# Pairing a minibinder with the edge of an N-acetyltransferase domain

A histidine projects from a helix of the target, an N-acetyltransferase domain-containing protein, close to the edge of a β-sheet. Between helix and sheet lies a largely hydrophobic strip, with acidic residues nearby. Which side chains should a 68-residue minibinder bring to such a surface?

The target sequence: MNIVVREAAIEDAQLIAHLTRTCWTDKVAATSSGHHESSERVCNDLMQGGGFVLLLDDEPVGSVRWLPLDTENNCWEMLRMGVLPAFRGEALSQHLLEAVIHAAQTSGIEELRLGVRSDQPRLLDLYAAFEFELAPELEYSHANPNEPAPHVMRRFLRN

The starting binder: SEPNVEVYPSKSVERFPRLIIIRVTELRYNKKTGLFLREITVTDRIYFDKKGNPRRKRQYEYFFNENR

Predicted starting complex, target first:
């Protein structure tokens, strides 16, 4: 079984939008904007920040994106990390996280932030295992105002 | 951050008239167990215009199974 994470290109926008919608289908509240992810939105995210695609035996099975925060020097905010339902339970999402952490470190980024949805509290333990800590004073930049605010977690990076 | 990681780097450089390709590959192992962790390749493509101004494109690839 060959597990690869590769950097997303602009040409991946439609694929990543599809992966995001599929990842959101049965585990995320119907009001989440992830159910309606468009290739245009993904393209804009990839232009402003970046992304990764997770492949299992050359098949795309997950993705993640990141954006630089305008209000913070050298800080990235992650969004839309997910793995297709058929491939969950194999700890594959941690590989996407490892890639973002490494890319941030080599880019001189000093901090990563992410949001954990209130309906997915078990992800708090996953991110804590990767040295993320709750930051209740912070707001997630990509929060949907029609949803409960996500829990923000942050990790300071060492270069 | 993983304090028990052994890293084995390698680097290649390919030069063309208006392009330099730099690849840095790292093999990472658990220092205590010797188990393979991941292979990381970072590729920089440096394009030069006619005035000699550089433009860099960087690509990351991560392999989580040991190659043979």
């Amino acid at each position: 079984m060959n597990i690869v994470v590769r950097e997303a290109a602009i040409e991946d926008a439609q694929l990543i939008a599809h992966l995001t919608r599929t990842c959101w289908t049965d585990k995320v509240a119907a009001t989440s904007s992830g159910h309606h992810e468009s290739s245009e939105r993904v393209c804009n995210d990839l232009m402003q920040g970046g992304g990764f695609v997770l492949l299992l035996d050359d098949e795309p099975v997950g993705s993640v994106r990141w954006l630089p925060l305008d209000t913070e020097n050298n800080c990235w905010e992650m969004l839309r990390m997910g793995v297709l339902p058929a491939f969950r339970g194999e700890a594959l999402s941690q590989h996407l996280l490892e890639a973002v952490i490494h890319a941030a470190q080599t880019s001189g980024i000093e901090e990563l932030r992410l949001g954990v949805r209130s309906d997915q509290p078990r992800l708090l333990d996953l991110y804590a295992a990767f040295e993320f800590e709750l930051a209740p004073e912070l707001e997630y930049s990509h929060a949907n105002p029609n949803e409960p605010a996500p829990h923000v977690m942050r990790r300071f990076l060492r270069n | 951050s993983e304090p028990n990681v052994e890293v084995y780097p390698s680097k290649s450089v390919e030069r063309f008239p208006r392009l330099i390709i730099i690849r840095v590959t790292e093999l990472r192992y658990n220092k205590k167990t010797g188990l393979f962790l991941r292979e990381i390749t970072v590729t920089d493509r440096i394009y030069f215009d006619k005035k000699g101004n550089p433009r860099r494109k960087r690509q990351y690839e991560y392999f989580f199974n040991e190659n043979r």

All structures and changes in binding described here are computed, not measured in a laboratory.

That histidine is the target's His102, and binder residues Ile40, Tyr60 and Tyr62 gather around it. The binder's fourth strand runs alongside the target's first, with backbone hydrogen bonds joining binder Tyr60, Tyr62 and Phe64 to target Glu7, Val5 and Ile3, respectively. Each step edits the binder and is compared with the current lead, the best design so far.

## 1. Ser1Gln

Binder Ser1 only grazes target Arg155 and Arg158. Does a longer glutamine make a difference?

Predicted binding is essentially unchanged, and the starting design stays. Gln1 finds no lasting contact, probably because this end of the chain is mobile.

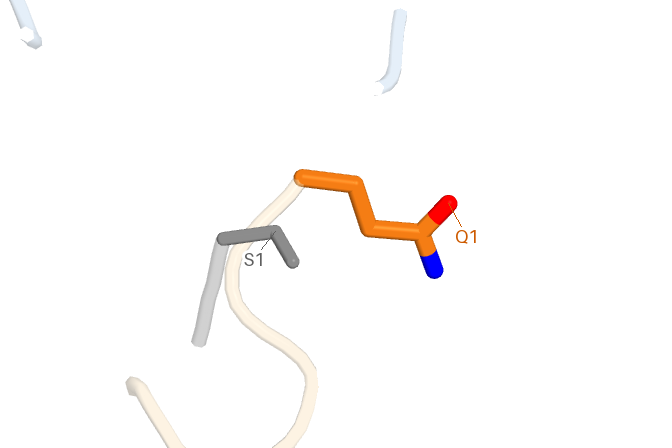
Ser1Gln, with the old side chain in gray overlaid on the new in orange, and no target residue (blue in other close-ups) near enough to draw. These views use one predicted model apiece and draw its polar contacts as dashes; the text follows the consensus of the predictions, so the two can differ.

## 2. Ser1Gly and Asn65Glu

Binder Asn65, in a loop, hydrogen-bonds to the backbone of target Met1 and Ile3 and rests against Asn2. What if it becomes glutamate while the peripheral Ser1 becomes glycine?

The pair comes out behind in the prediction, with no reliable placement. Glutamate cannot donate hydrogen bonds as asparagine's amide does, a plausible cause, although neither edit is tested alone.

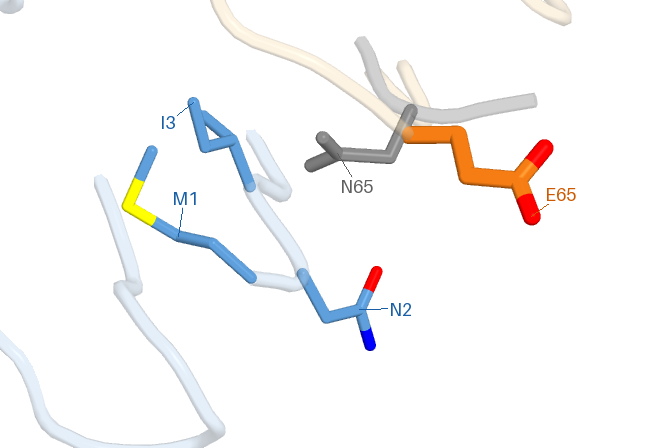
Asn65Glu beside target Met1, Asn2 and Ile3.

## 3. Arg38Pro

On the binder's third strand, Arg38 forms a salt bridge with target Glu98. How does proline fare there?

It is predicted to diminish binding, and the docking becomes uncertain. Proline has no charge to offer Glu98 and also tends to disrupt strands, so both effects may contribute.

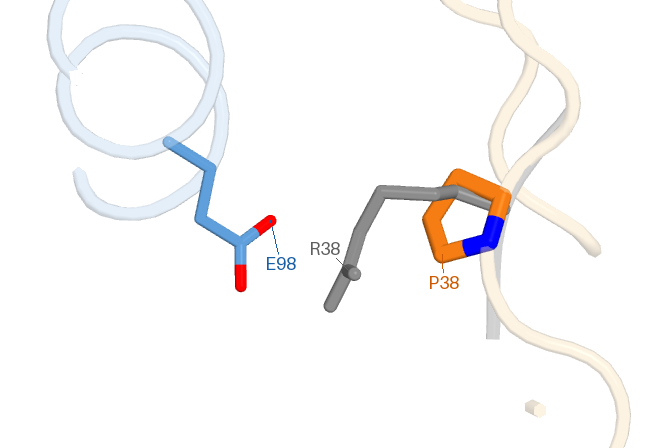
Arg38Pro with target Glu98.

## 4. Arg28Asn and Tyr62Val

Binder Arg28, on the second strand, brushes target His102. Binder Tyr62 lies against target Val5, Phe52, Ala99 and His102, hydrogen-bonding to His102 and the Ala99 backbone. What follows from shortening both, to asparagine and valine?

Predicted binding is far weaker, and no dependable complex emerges. Valine's inability to reach across the tyrosine's site is the likely cause, but the two edits cannot be separated here.

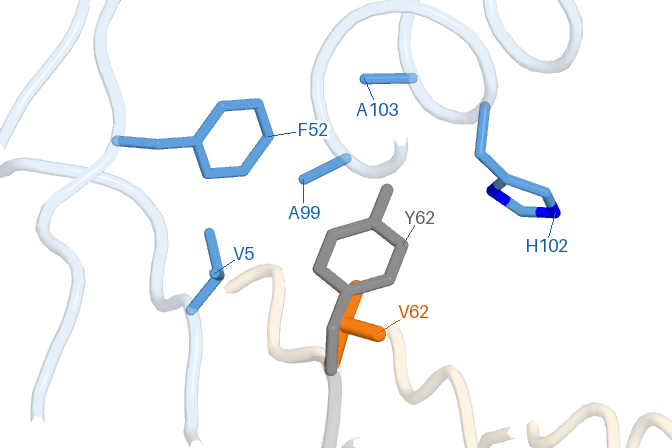
Tyr62Val among target Val5, Phe52, Ala99, His102 and Ala103.

## 5. Arg28Asn and Phe64Thr

Binder Phe64 covers target Ile3, Val5 and His95. Suppose it becomes threonine, a good strand former, again with Arg28Asn on the fringe of target His102. Which way does the prediction move?

This variant falls far behind and cannot be placed with confidence. Trading a broad hydrophobic ring for a small polar group probably costs packing, though Arg28Asn may share the blame.

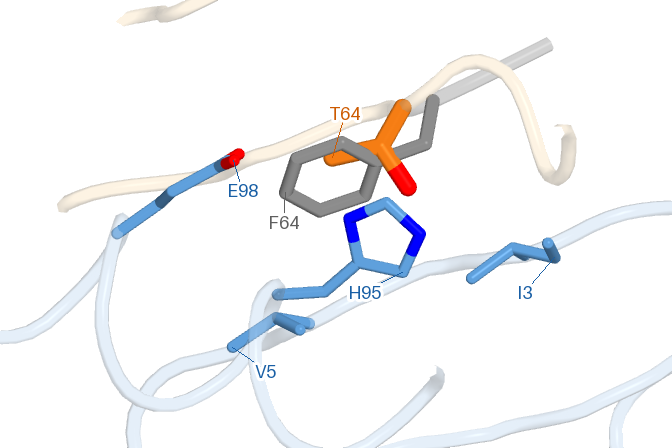
Phe64Thr, overlaid on the earlier pose, with target Ile3, Val5, His95 and Glu98.

## 6. Phe63Arg

Side chains alternate along a strand, so binder Phe63 points away from its neighbours and touches target Val4. What does arginine do on this face?

The edit is predicted to boost binding, and the variant becomes the current lead. Arg63 still touches target Val4, and binder Glu61 now does too. This face may be fairly exposed, suiting a side chain whose stem packs while its charged tip stays in water.

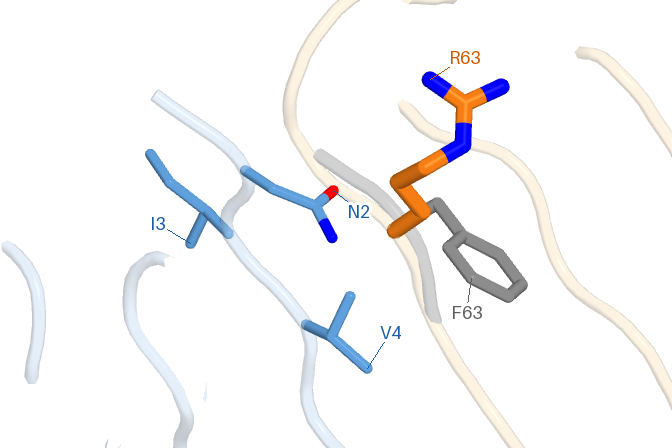
Phe63Arg beside target Asn2, Ile3 and Val4.

## 7. Ile40Glu

Binder Ile40 leans on target His102 from the third strand. How does a glutamate compare as a partner for histidine?

Predicted binding is much weaker, with no trustworthy pose. The histidine ring seems to serve here as a packing surface, and a carboxylate would be costly to shield from water against it.

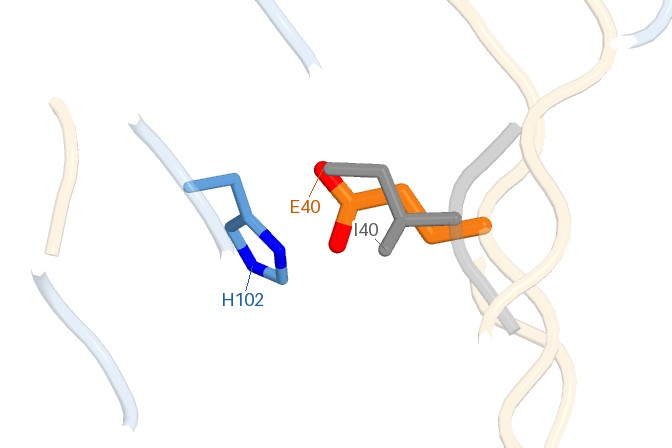
Ile40Glu with target His102.

## 8. Tyr62Met

Binder Tyr62 spans the gap from target Val5 and Phe52 to Ala99 and His102. Can a flexible, hydrophobic methionine take its place?

Methionine comes out far behind in the prediction, leaving the binder's position unresolved. Hydrophobicity alone is apparently insufficient without the flat ring and its hydrogen-bonding hydroxyl.

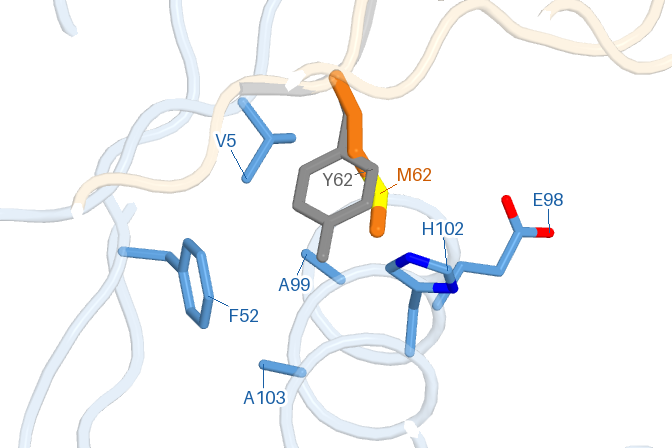
Tyr62Met among target Val5, Phe52, Ala99 and His102.

## 9. Arg38Tyr

What happens if binder Arg38, the partner of target Glu98, becomes tyrosine, a residue comfortable in strands?

The edit is predicted to diminish binding. The salt bridge disappears, and Tyr38 merely skims target His102. New contacts form with target Met1 and Asn2, but binder Tyr60 leaves target Phe52 and Ala103, and binder Glu61 leaves target Arg6. Since proline also loses here, the positive charge probably matters.

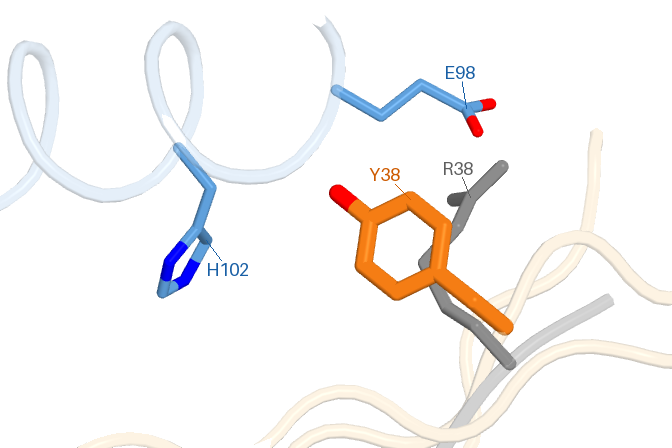
Arg38Tyr near target Glu98 and His102.

## 10. Tyr62Ile

Isoleucine combines hydrophobic bulk with a liking for strands. How does it serve in place of binder Tyr62, against target Val5, Phe52, Ala99 and His102?

Predicted binding is far weaker, and no clear arrangement results. Isoleucine carries its bulk near the backbone, so it presumably cannot reach the helix as tyrosine does, and its side chain makes no hydrogen bonds.

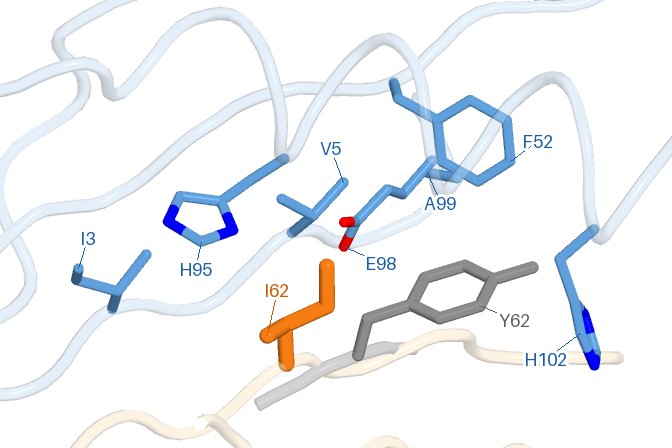
Tyr62Ile with target Val5, Phe52, Ala99, His102 and their neighbours.

## 11. Phe64Ala

In the current lead, binder Phe64 touches target Glu98 as well as Ile3, Val5 and His95. What is the effect of trimming it to alanine?

The edit is predicted to diminish binding sharply, and the binder has no settled pose. Alanine could still make the backbone hydrogen bond, which points to the ring's packing as the missing ingredient.

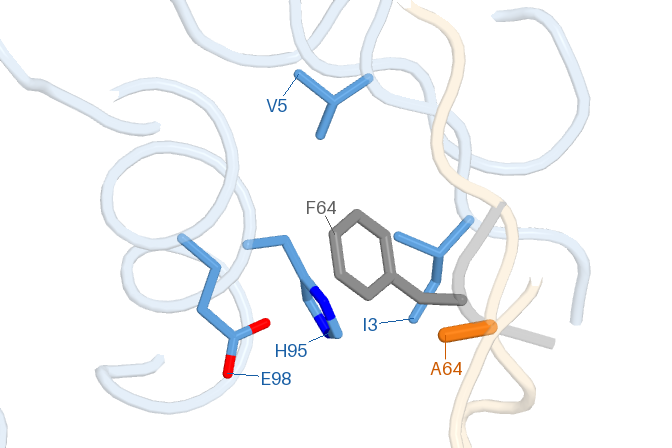
Phe64Ala facing target Ile3, Val5, His95 and Glu98.

## 12. Arg63Trp

Binder Arg63 rests on target Val4. What would tryptophan's larger surface do?

It comes out behind in the prediction. Trp63 keeps the Val4 contact, but binder Glu61 loses target Arg6 and binder Phe64 loses target Glu98. Both aromatics tried here trail arginine, consistent with a position that prefers a polar tip.

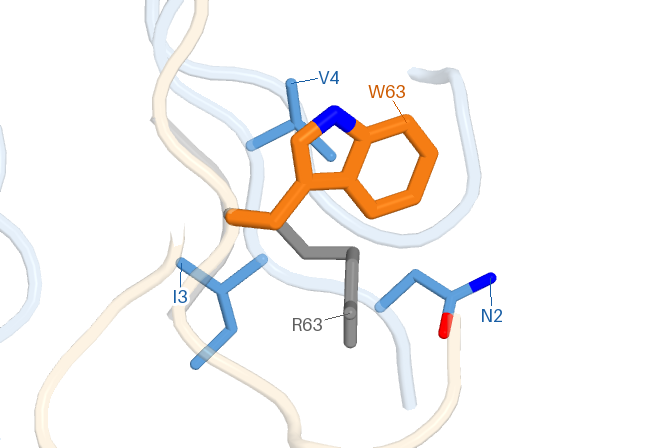
Arg63Trp beside target Asn2, Ile3 and Val4.

## 13. Phe64Leu

Can leucine, sizeable and hydrophobic, stand in for binder Phe64 against target Ile3, Val5, His95 and Glu98?

Predicted binding is weaker, though the loss is smaller than with alanine. Leu64 keeps the backbone bond and touches target Ile3 and His95, but misses Val5 and Glu98. The position seems to reward covering the whole patch.

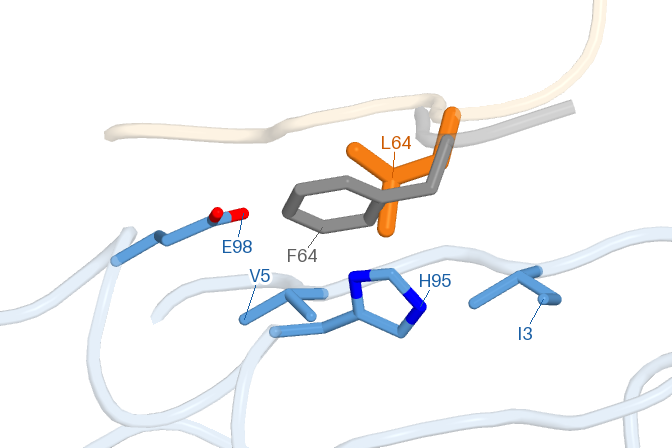
Phe64Leu with target Ile3, Val5, His95 and Glu98.

## 14. Glu61His

Binder Glu61 lies against target Val4 and Arg6. Does exchanging its negative charge for a histidine ring matter?

The prediction is about level, so the current lead stays. His61 touches only target Val4. Binder Glu66 picks up target Met1, while binder Asn65 releases target Asn2 and Ile3. An acid next to target Arg6 appears dispensable.

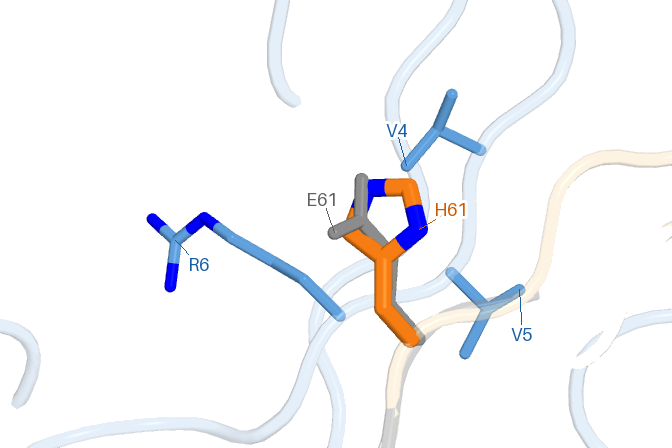
Glu61His alongside target Val4, Val5 and Arg6.

## 15. Tyr62Asp

Besides packing between sheet and helix, binder Tyr62 hydrogen-bonds to target Ala99 and His102. What does a short, charged aspartate make of this site?

Predicted binding is weaker. Asp62 retains only the backbone bond to target Val5, and the binder shifts, costing its Tyr60 contacts with target Ala103 and Thr106 and a hydrogen bond to Glu7. The missing ring is again the likely problem, though the contacts do not explain why aspartate loses less than methionine or isoleucine.

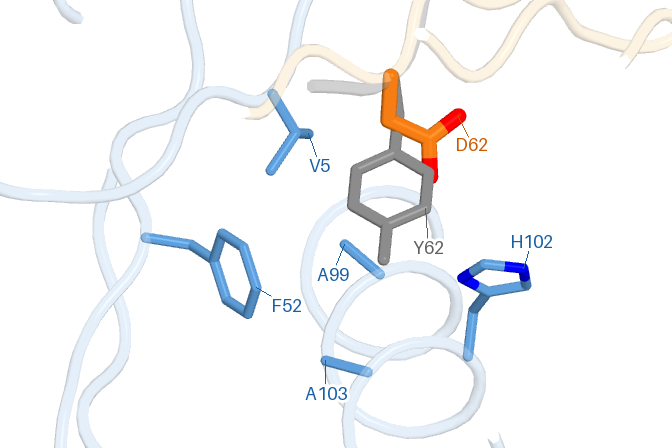
Tyr62Asp among target Val5, Phe52, Ala99, His102 and Ala103.

## 16. Ile40Tyr

Aromatic rings can stack on histidine. How does tyrosine compare with binder Ile40 against target His102?

The variant comes out behind in the prediction. Tyr40 does meet His102, and binder Glu66 gains target Met1 and Ile3, but binder Tyr60 loses the histidine and binder Arg38 loses its salt bridge. The larger ring may crowd its neighbours.

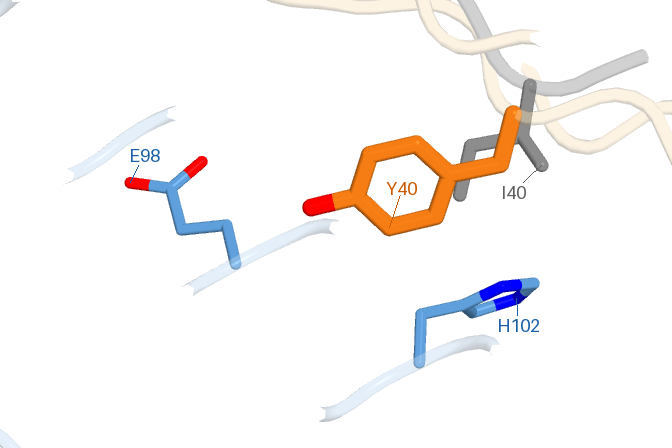
Ile40Tyr near target Glu98 and His102.

## 17. Tyr60Arg and Glu61Trp

Binder Tyr60 pairs with target Glu7, touches Phe52, His102, Ala103 and Thr106, and hydrogen-bonds to that threonine. Binder Glu61 touches target Val4 and Arg6. What if they become arginine and tryptophan together?

The pair is predicted to boost binding, and both edits enter the current lead. Arg60 keeps the backbone bonds, the packing on target Phe52 and Ala103 and the Thr106 hydrogen bond, and adds a salt bridge to Glu7 and a hydrogen bond to Ser107. Trp61 sits on target Val4, which binder Arg63 gives up. Binder Glu66 engages target Met1 as binder Asn65 releases target Asn2 and Ile3. The new charge pair is an attractive explanation, but neither edit can be credited alone.

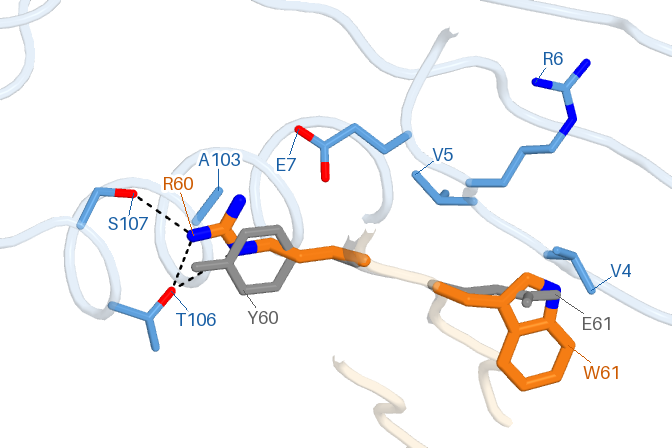
Tyr60Arg and Glu61Trp with target Val4, Arg6, Glu7, Ala103, Thr106 and Ser107.

## 18. Glu66Pro

In the loop after the fourth strand, binder Glu66 now touches target Met1 and hydrogen-bonds to its backbone. What does proline do here?

Predicted binding is stronger, and the edit joins the current lead. Pro66 forgoes the hydrogen bond and nestles against target Met1 and Ile3. Its nonpolar ring probably suits those side chains and may also steady the loop.

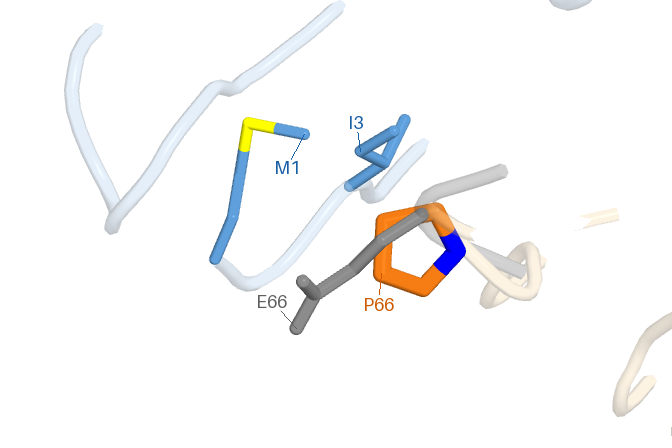
Glu66Pro beside target Met1 and Ile3.

## 19. Tyr62Ser

Serine keeps a hydroxyl on a much smaller frame. Can it replace binder Tyr62 among target Val5, Phe52, Ala99 and His102?

It falls far behind in the prediction, without a convincing pose. The hydroxyl presumably helps only when a ring carries it out to the helix and fills the space between.

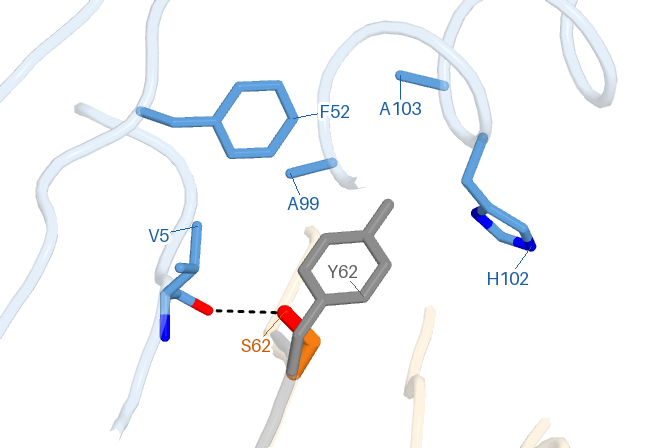
Tyr62Ser among target Val5, Phe52, Ala99, His102 and Ala103.

## What this target wants from a binder

The best design overall is the one from step 18, carrying Tyr60Arg, Glu61Trp, Phe63Arg and Glu66Pro. Its predicted binding is far stronger than the starting design's, and its interface is modelled with confidence.

Its sequence: SEPNVEVYPSKSVERFPRLIIIRVTELRYNKKTGLFLREITVTDRIYFDKKGNPRRKRQRWYRFNPNR

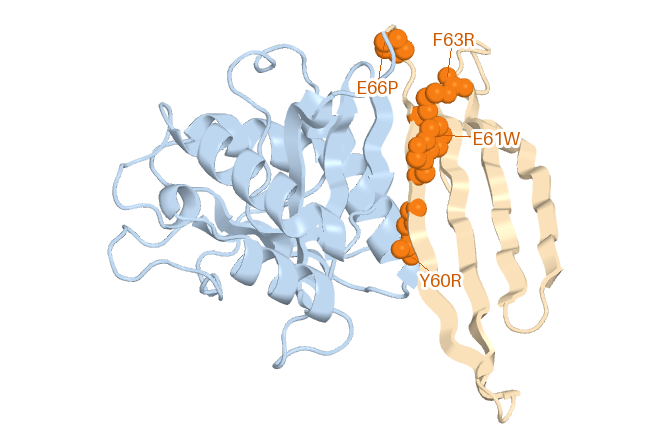
The whole final complex, with the target in pale blue, the binder in pale orange and side chains that differ from the start as orange spheres.

The predictions favor a binder strand that pairs with target Ile3, Val5 and Glu7 and lays aromatic rings between sheet and helix. Binder position 62 wants tyrosine, which both packs and hydrogen-bonds to target Ala99 and His102. Position 64 wants phenylalanine's breadth across target Ile3, Val5, His95 and Glu98. From the binder's third strand, a compact hydrophobe at 40 suits target His102, and arginine at 38 complements target Glu98.

Around this core, the predictions favor binder Arg60 near target Glu7, Thr106 and Ser107, tested only together with Trp61 over target Val4. They also prefer arginine to an aromatic at binder position 63, and proline at 66 against target Met1 and Ile3.

They argue against aliphatic or small polar replacements at binder position 62, anything smaller than phenylalanine at 64, an acid or a bulky ring at 40, and removing the positive charge at 38.